Editing a minibinder against a plant 14-3-3 protein

The target is a 14-3-3 domain-containing protein from the Pentapetalae, a group of flowering plants, and the sequence here may be just one domain of it. Its binding site spans helical surfaces and a connecting loop, mixing nonpolar and charged side chains.

Target sequence: MATSSPREDNVYLAKLAEQAERYEEMVKFMETVVSAVPSSDELSVEERNLLSVAYKNVIGARRATSPSSVSTGPRSRLSCPRFAPES

Starting binder, 73 residues: MEEEEKEDVKKLFEIIIEIIDAVQKIIEEYIKNNGGGDGNEADVEAVEKVFDKVINFAIDIFIKFVREIKKKS

Computed backbone of the complex, before any changes:
Amino acid sequence: MATSSPREDNVYLAKLAEQAERYEEMVKFMETVVSAVPSSDELSVEERNLLSVAYKNVIGARRATSPSSVSTGPRSRLSCPRFAPES
Amino acid sequence: MEEEEKEDVKKLFEIIIEIIDAVQKIIEEYIKNNGGGDGNEADVEAVEKVFDKVINFAIDIFIKFVREIKKKS
């Protein structure tokens, strides 16, 4: 069962946003997480991974919203890096 | 929470996104110009590793600046 701390709540919401491919919302949740981390503490590996995924996907999504672009938009899976070029 | 702090964090995030986007474009142009589809796989792999390090570095910077914003009172 999920705990009710705001930090953990926003991590959970960020995961849901990632699955829904709503990366701008994912970023907002992770910003709240970072703001809530005490100065004596650091982000967990999970939180850092989520933030990294959010950055990469927001950049890809923003490029994909270019008008009339049919080029290689982001199609990567959430669990796979989408920046890997084909060889 | 202070609304001004949220605005500062939001601005910081946008700046970091712009920097990462610029770095990614440079890397993509490098691969395109030097990889050419039949470039060395080691060069492509090395560029991807650099990009991953840039992302991790950007996260570290973001965390540091958020803490600096919170220290301003």
């Amino acid at each position: 069962m999920a705990t009710s701390s705001p930090r953990e709540d926003n991590v959970y919401l960020a995961k849901l946003a990632e699955q829904a491919e709503r990366y701008e919302e994912m970023v907002k949740f992770m910003e709240t997480v970072v703001s809530a981390v005490p100065s004596s503490d650091e982000l967990s590996v999970e939180e850092r991974n989520l933030l990294s995924v959010a950055y990469k996907n927001v950049i890809g999504a923003r490029r994909a919203t270019s008008p009339s672009s049919v080029s290689t938009g982001p199609r990567s899976r959430l669990s796979c890096p989408r920046f890997a070029p084909e060889s | 929470m202070e609304e001004e702090e949220k605005e500062d964090v939001k601005k910081l995030f946008e700046i970091i996104i712009e920097i990462i986007d610029a770095v990614q474009k440079i890397i993509e142009e490098y691969i395109k110009n030097n990889g050419g589809g039949d470039g060395n796989e080691a060069d492509v792999e090395a560029v991807e590793k650099v990009f991953d390090k840039v992302i991790n570095f950007a996260i570290d910077i973001f965390i540091k600046f958020v803490r600096e914003i919170k220290k301003k009172s």

All structures and outcomes here are computed, not measured. Edits are always to the binder, and target residues are labelled as such.

At the start, the binder's first helix lies along target Val27, Glu31, Tyr55, Val58, Ile59, Arg62 and Arg63. Its second helix runs past target Lys56, Leu51 and Arg48 to the loop around target Asp41. Each design is made from, and compared with, the best design so far.

Q: Is Asp52→Glu + Asn56→Arg predicted to weaken binding?

A: No, predicted binding looks unaffected. On the second helix, Asp52 forms a salt bridge with target Lys56, which the longer Glu only grazes. Arg56 loses the faint contact Asn had with target Arg48. That salt bridge seems dispensable here. The starting design stays.

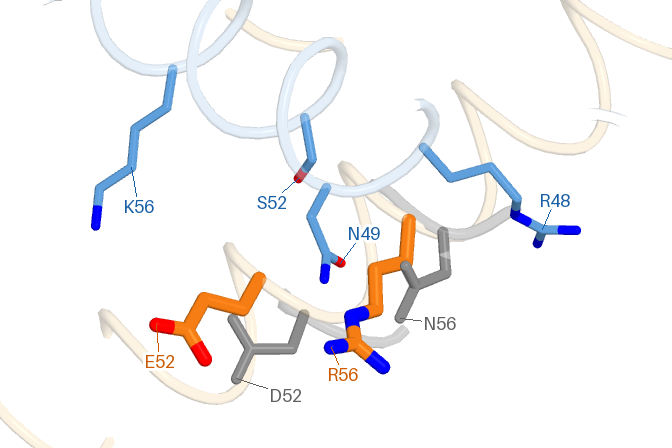
Asp52→Glu + Asn56→Arg near target Arg48 and Lys56, with old side chains gray, new ones orange and target residues blue. Throughout, dashed lines are the polar contacts of just the one model drawn; some don't hold up in repeat predictions, and the text doesn't count them.

Q: Does Phe13→Trp + Phe51→Val + Val66→Ser raise, lower or preserve predicted binding?

A: It preserves it. On the first helix, Phe13 touches target Val27, Glu31 and Tyr55, while Trp keeps only the tyrosine. Ser66 gives up target Val34, and position 51 has no lasting contact either way. Binder Ile55 gains target Tyr55, perhaps offsetting the losses. The edits are dropped.

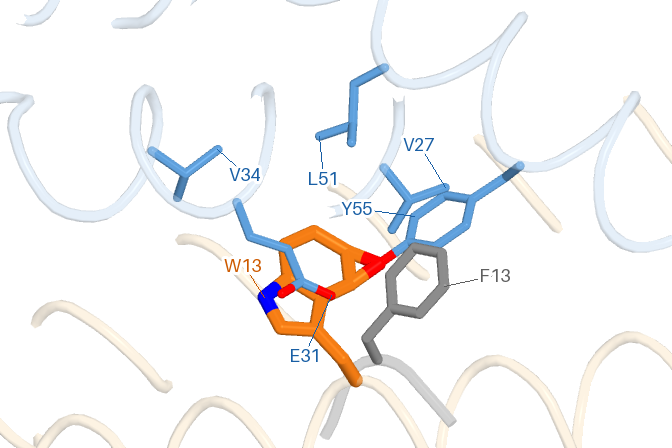
Phe13→Trp among target Val27, Glu31 and Tyr55.

Q: Can you tell me whether Phe62→Glu improves or worsens modelled binding?

A: It improves it greatly. On the second helix, Phe62 rests against target Glu31, Val34 and Leu51. Glu instead lies against target Tyr55 and hydrogen-bonds to it. Binder Phe13 shifts from target Val27 to target Val34, and binder Asn56 gains a hydrogen bond to target Arg48. A carboxylate can accept a hydrogen bond from the tyrosine hydroxyl, which probably suits this spot better than a nonpolar ring. This becomes the best design so far.

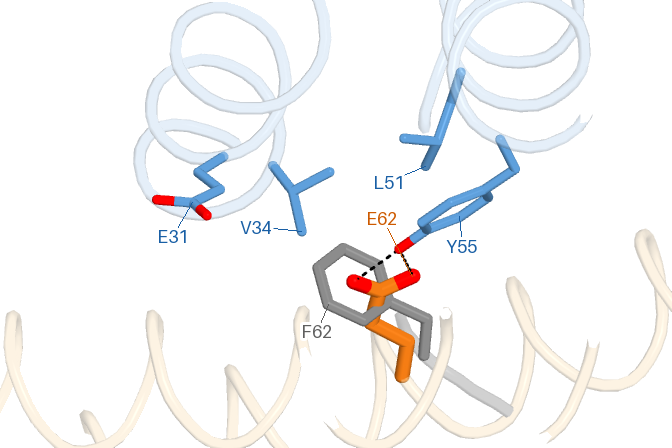
Phe62→Glu with target Glu31, Val34, Leu51 and Tyr55.

Q: Is Glu28→Asp + Glu62→Leu expected to weaken binding?

A: Yes, it is. Asp28 keeps the first helix's salt bridge to target Arg63, but Leu62 cannot hydrogen-bond to target Tyr55 and hardly reaches it. Binder Gln24 and Asn56 also lose hydrogen bonds. Position 62 is the likelier cause, though the pairing leaves that unproven. Neither edit is kept.

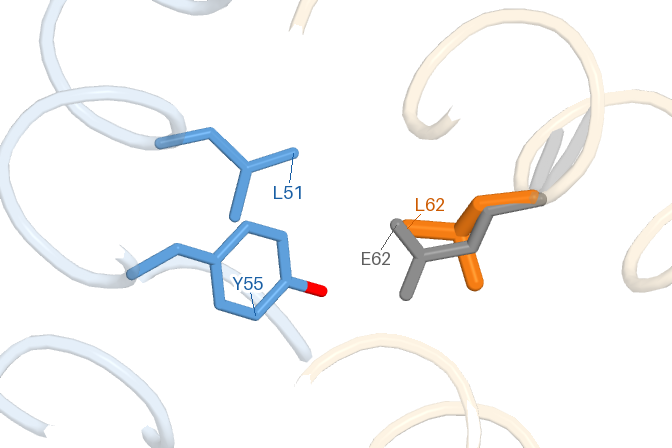
Glu62→Leu near target Leu51 and Tyr55, with the old binder laid onto the new pose.

Q: Does Asn56→Asp raise, lower or preserve computed binding?

A: It preserves it. Asn56 already hydrogen-bonds to target Arg48, and Asp makes a salt bridge and a backbone hydrogen bond with the same residue. Trading one polar link for another apparently adds little, so Asn56 stays.

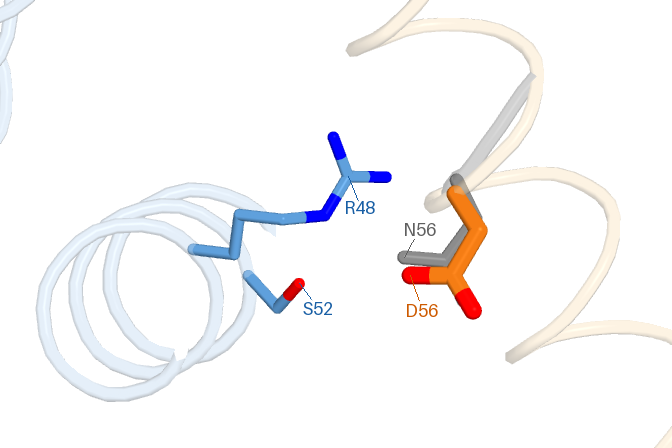
Asn56→Asp beside target Arg48 and Ser52.

Q: Does Phe13→Arg + Asn56→Gln + Asp60→Gln improve or worsen predicted binding?

A: It worsens it. Arg13 gains a salt bridge with target Glu31, but leaves target Val34 and Tyr55 and approaches the like charge of target Lys28. Gln56 still hydrogen-bonds to target Arg48, while Gln60 loses the salt bridge to it. Repulsion, the missing ring and the missing acid may all contribute. The edits are dropped.

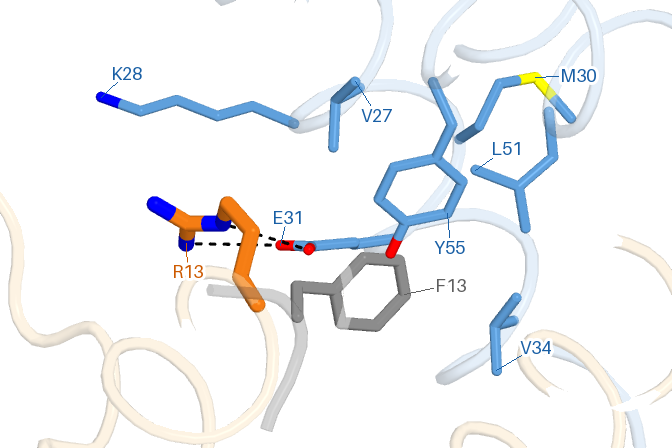
Phe13→Arg among target Val27, Lys28, Glu31 and Tyr55.

Q: Is Ile16→Val + Glu28→Asp + Arg67→Lys predicted to weaken binding?

A: No, it is predicted to strengthen it. Val16 still touches target Tyr55, and Asp28 still pairs with target Arg63. Lys67 keeps the hydrogen bond to the backbone of target Asp41 and adds one at target Ser39, while binder Lys70 bonds to the backbone of target Val37. A better hold on the loop is plausible, but no edit is isolated. All three carry forward.

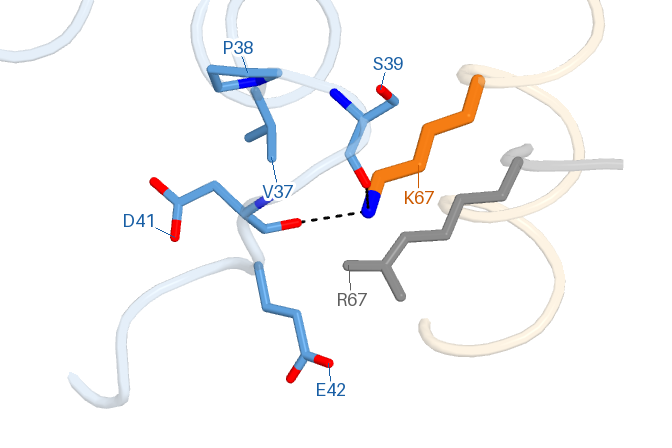
Arg67→Lys beside target Val37, Ser39 and Asp41.

Q: Does Glu48→Asp + Ile59→Val raise, lower or preserve modelled binding?

A: It lowers it. Binder position 48 has no stable contact in either form. Val59, on the second helix, meets target Leu51, Ser52 and Tyr55 just as Ile does, while binder Asp21 slips off target Ile59. The smaller valine may fill the space less well. Neither edit is kept.

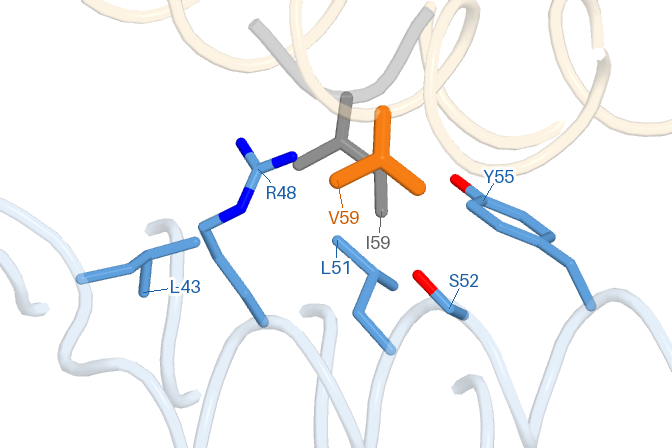
Ile59→Val facing target Leu51, Ser52 and Tyr55.

Q: Can you tell me whether Ile55→Lys + Lys67→Pro + Lys70→Arg improves or worsens computed binding?

A: It worsens it greatly. No reliable bound arrangement emerges, so the new contacts are unknown. Beforehand, Ile55 lies against target Ser52 and Lys56, and Lys67 and Lys70 hold the target backbone around the loop. Lys55 might repel target Lys56, and proline might distort the helix, but both are conjecture. The edits are dropped.

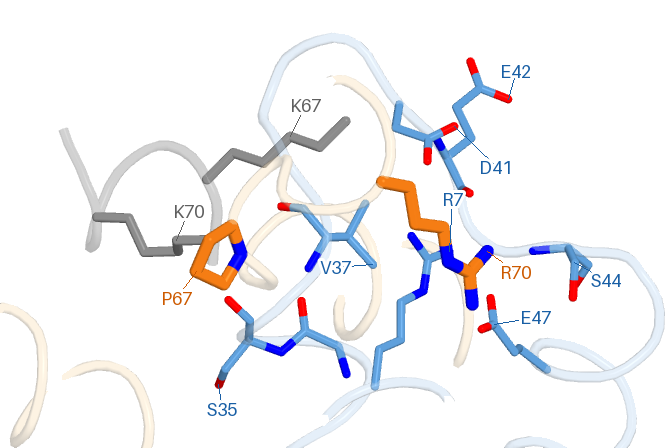
Lys67→Pro + Lys70→Arg near target Ser35, Val37 and Asp41, with the variant laid onto the earlier design's pose.

Q: Is Lys10→Arg + Ile20→Leu + Val54→Thr expected to weaken binding?

A: No, it is expected to strengthen it. On the first helix, Arg10 settles against target Glu31, which Lys only brushes, and Leu20 keeps target Tyr55. Position 54 stays out of contact. Binder Ile59 gains target Arg48 and binder Val66 gains target Ser35, while binder Phe13 loses target Met30 and Tyr55. These mixed shifts single out no cause. All three edits join the best design so far.

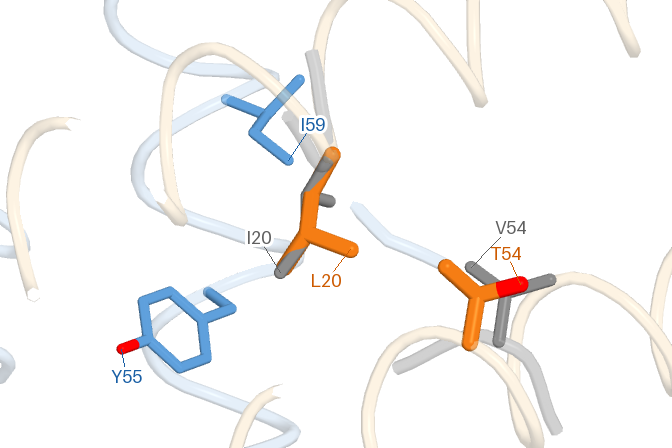
Ile20→Leu + Val54→Thr with target Tyr55 and Ile59.

Q: Does Val9→Ile + Ile17→Glu + Asp43→Leu raise, lower or preserve predicted binding?

A: It lowers it sharply. Ile17, midway along the first helix, sits against target Tyr55, Val58 and Arg62. Glu forms a salt bridge with that arginine, but loses the valine and nears the like charge of target Glu24. Position 9 moves from target Glu31 to target Ser35, and position 43 remains out of contact. A charge probably fits poorly where Ile17 covers nonpolar surface. The edits are dropped.

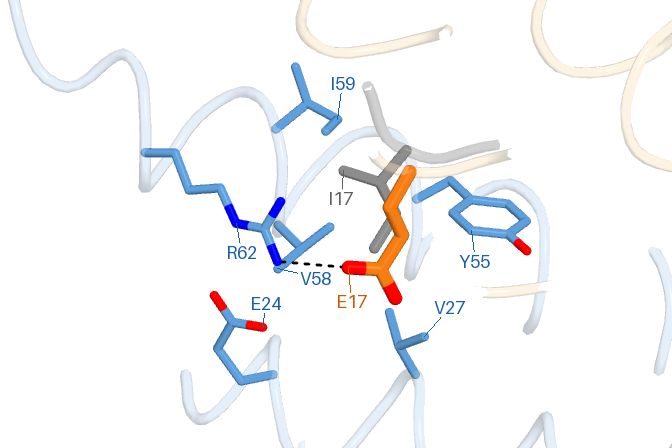
Ile17→Glu among target Glu24, Tyr55, Val58 and Arg62.

Q: Does Ile17→Met improve or worsen modelled binding?

A: It worsens it. Met keeps target Tyr55 and reaches target Val27, but leaves target Val58 and Arg62. New contacts from binder Phe51 and Ile55 do not make up the difference. This lone edit suggests that isoleucine's branched shape matters as well as its nonpolar character. Ile17 stays.

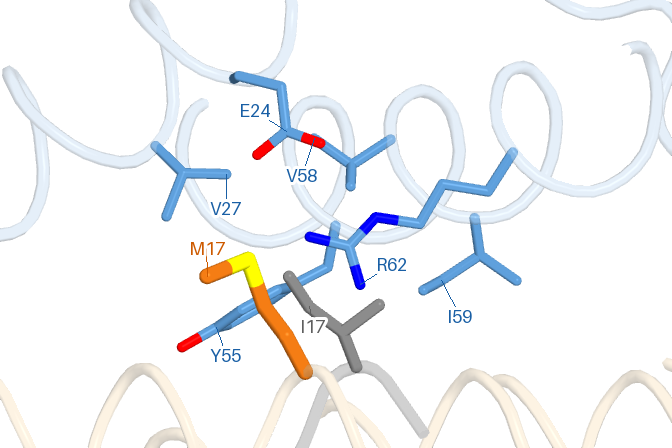
Ile17→Met among target Val27, Tyr55, Val58 and Arg62.

Q: Is Arg10→Phe + Glu14→Asp + Phe51→Gln predicted to weaken binding?

A: Yes, by a wide margin. Phe10 loses target Glu31, Asp14 loses the salt bridge to target Arg62, and Gln51 only skims target Lys56, where Phe rests. Asp may simply be too short to reach, but the losses cannot be weighed separately. None of the edits is kept.

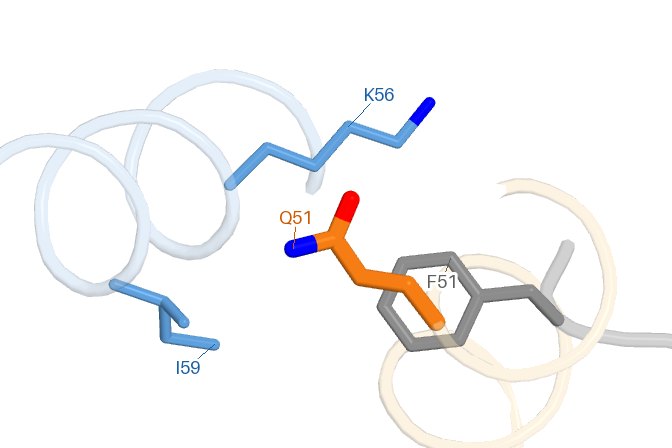
Phe51→Gln beside target Lys56 and Ile59.

Q: Does Ile17→Val + Leu20→Val + Asp60→Val raise, lower or preserve computed binding?

A: It lowers it greatly. Val17 and Val20 keep their partners, and Val20 adds target Ile59. Val60, however, cannot form Asp's salt bridge with target Arg48, and binder Asn56 and Ile59 lose that arginine too. This is a plausible cause, though the smaller side chains on the first helix may also count. The edits are dropped.

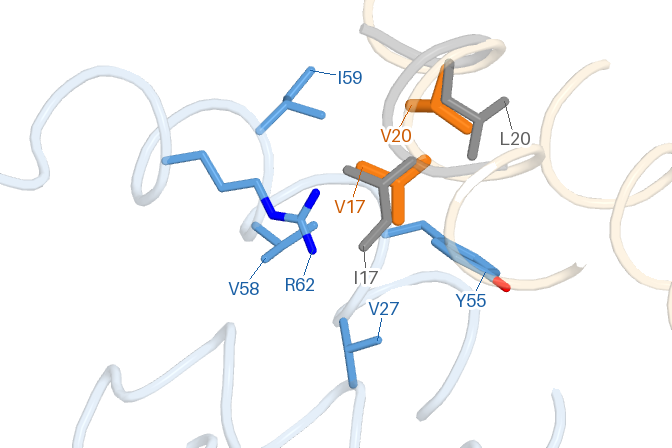
Ile17→Val + Leu20→Val with target Tyr55, Val58, Ile59 and Arg62.

Q: Can you tell me whether Phe13→Gln improves or worsens predicted binding?

A: It worsens it greatly. Phe13 covers target Glu31, Val34 and Leu51, whereas Gln keeps only the glutamate. Binder Glu62 also stops lying against target Tyr55. With no other edit involved, this suggests the patch needs a large nonpolar side chain, consistent with the earlier tolerance of Trp. Phe13 stays.

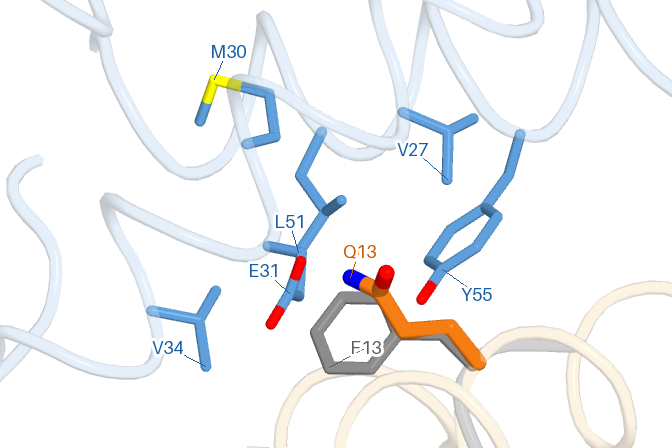
Phe13→Gln among target Glu31, Val34, Leu51 and Tyr55.

Q: Is Ile63→Leu + Lys71→Arg expected to weaken binding?

A: No, it is expected to strengthen it. Late in the second helix, Leu63 keeps target Leu43 and also reaches target Val37. Arg71 loses a faint contact with target Ser39. Fuller nonpolar contact with the loop seems the likelier explanation, although neither edit is tested alone. Both carry forward.

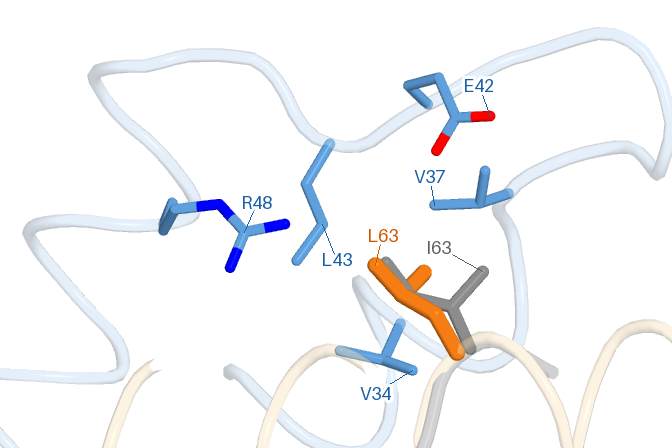
Ile63→Leu beside target Val37 and Leu43.

Q: Does Lys11→Glu + Asp21→Glu + Ile59→Val raise, lower or preserve modelled binding?

A: It lowers it. Position 11 stays out of contact. Glu21 trades Asp's links to target Arg63 for a salt bridge with target Arg62, which binder Glu14 loses. Val59 exchanges target Arg48 for target Tyr55. The longer acid may compete with its neighbour, and valine may again be too small. The edits are dropped.

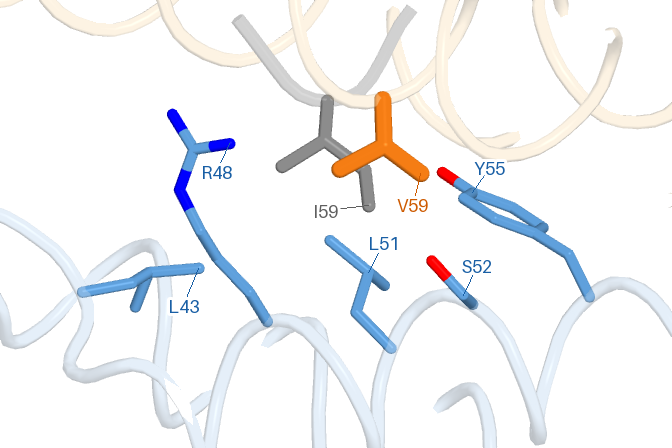
Ile59→Val near target Arg48, Leu51 and Tyr55.

Q: Does Asp52→Thr + Ile59→Val + Glu62→Leu improve or worsen computed binding?

A: It worsens it greatly. Thr52 gives up the salt bridge to target Lys56, and Val59 leaves target Arg48. Leu62 touches target Tyr55 without Glu's hydrogen bond. The result fits the earlier setbacks involving Val59 and Leu62, without showing each one's share. None of the edits is kept.

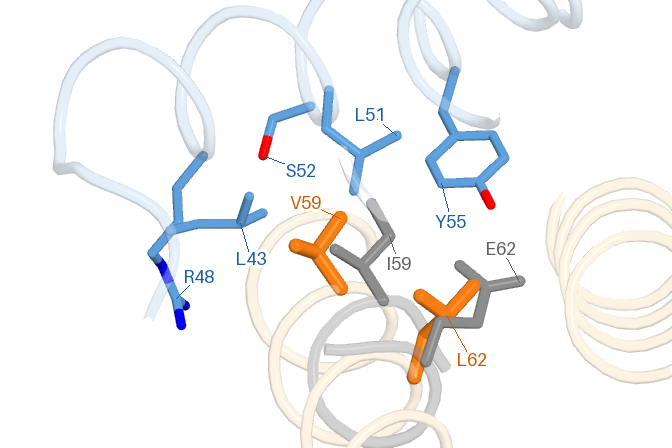
Ile59→Val + Glu62→Leu with target Arg48, Leu51, Ser52 and Tyr55.

The best design overall carries Lys10→Arg + Ile16→Val + Ile20→Leu + Glu28→Asp + Val54→Thr + Phe62→Glu + Ile63→Leu + Arg67→Lys + Lys71→Arg. It is predicted to bind far better than the start, and its interface is modelled with confidence.

Final sequence: MEEEEKEDVRKLFEIVIEILDAVQKIIDEYIKNNGGGDGNEADVEAVEKVFDKTINFAIDIELKFVKEIKRKS

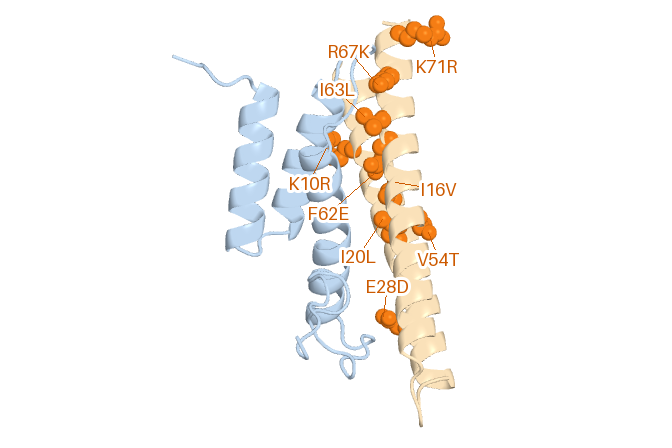
The whole final complex, with the target pale blue, the binder pale orange and side chains that differ from the start as orange spheres.

The predictions favor a largely nonpolar centre with a hydrogen-bond acceptor, Glu62, facing target Tyr55. Single edits support that glutamate, an aromatic ring at binder position 13 over target Val34 and Leu51, and isoleucine at position 17 against target Tyr55 and Val58. Combined edits suggest, less firmly, keeping binder Ile59 against target Leu51 and placing Leu63 against the loop, with Val16 and Leu20 beside target Tyr55.

Around this centre, the favored design sets acids opposite the target's basic residues: Glu14 at target Arg62, Asp21 and Asp28 at target Arg63, Asp60 at target Arg48 and the seemingly less essential Asp52 at target Lys56. Binder Lys67 and Lys70 donate hydrogen bonds to the target backbone in and beside the loop.

The predictions disfavor polar side chains at binder position 13, departures from isoleucine at 17 and nonpolar ones at 62. On the evidence of combined edits only, they also argue against valine at 59, shortening Glu14, removing the charge at 60 and proline at 67. A new salt bridge alone is no assurance of better predicted binding, especially when it costs nonpolar contact or brings like charges together.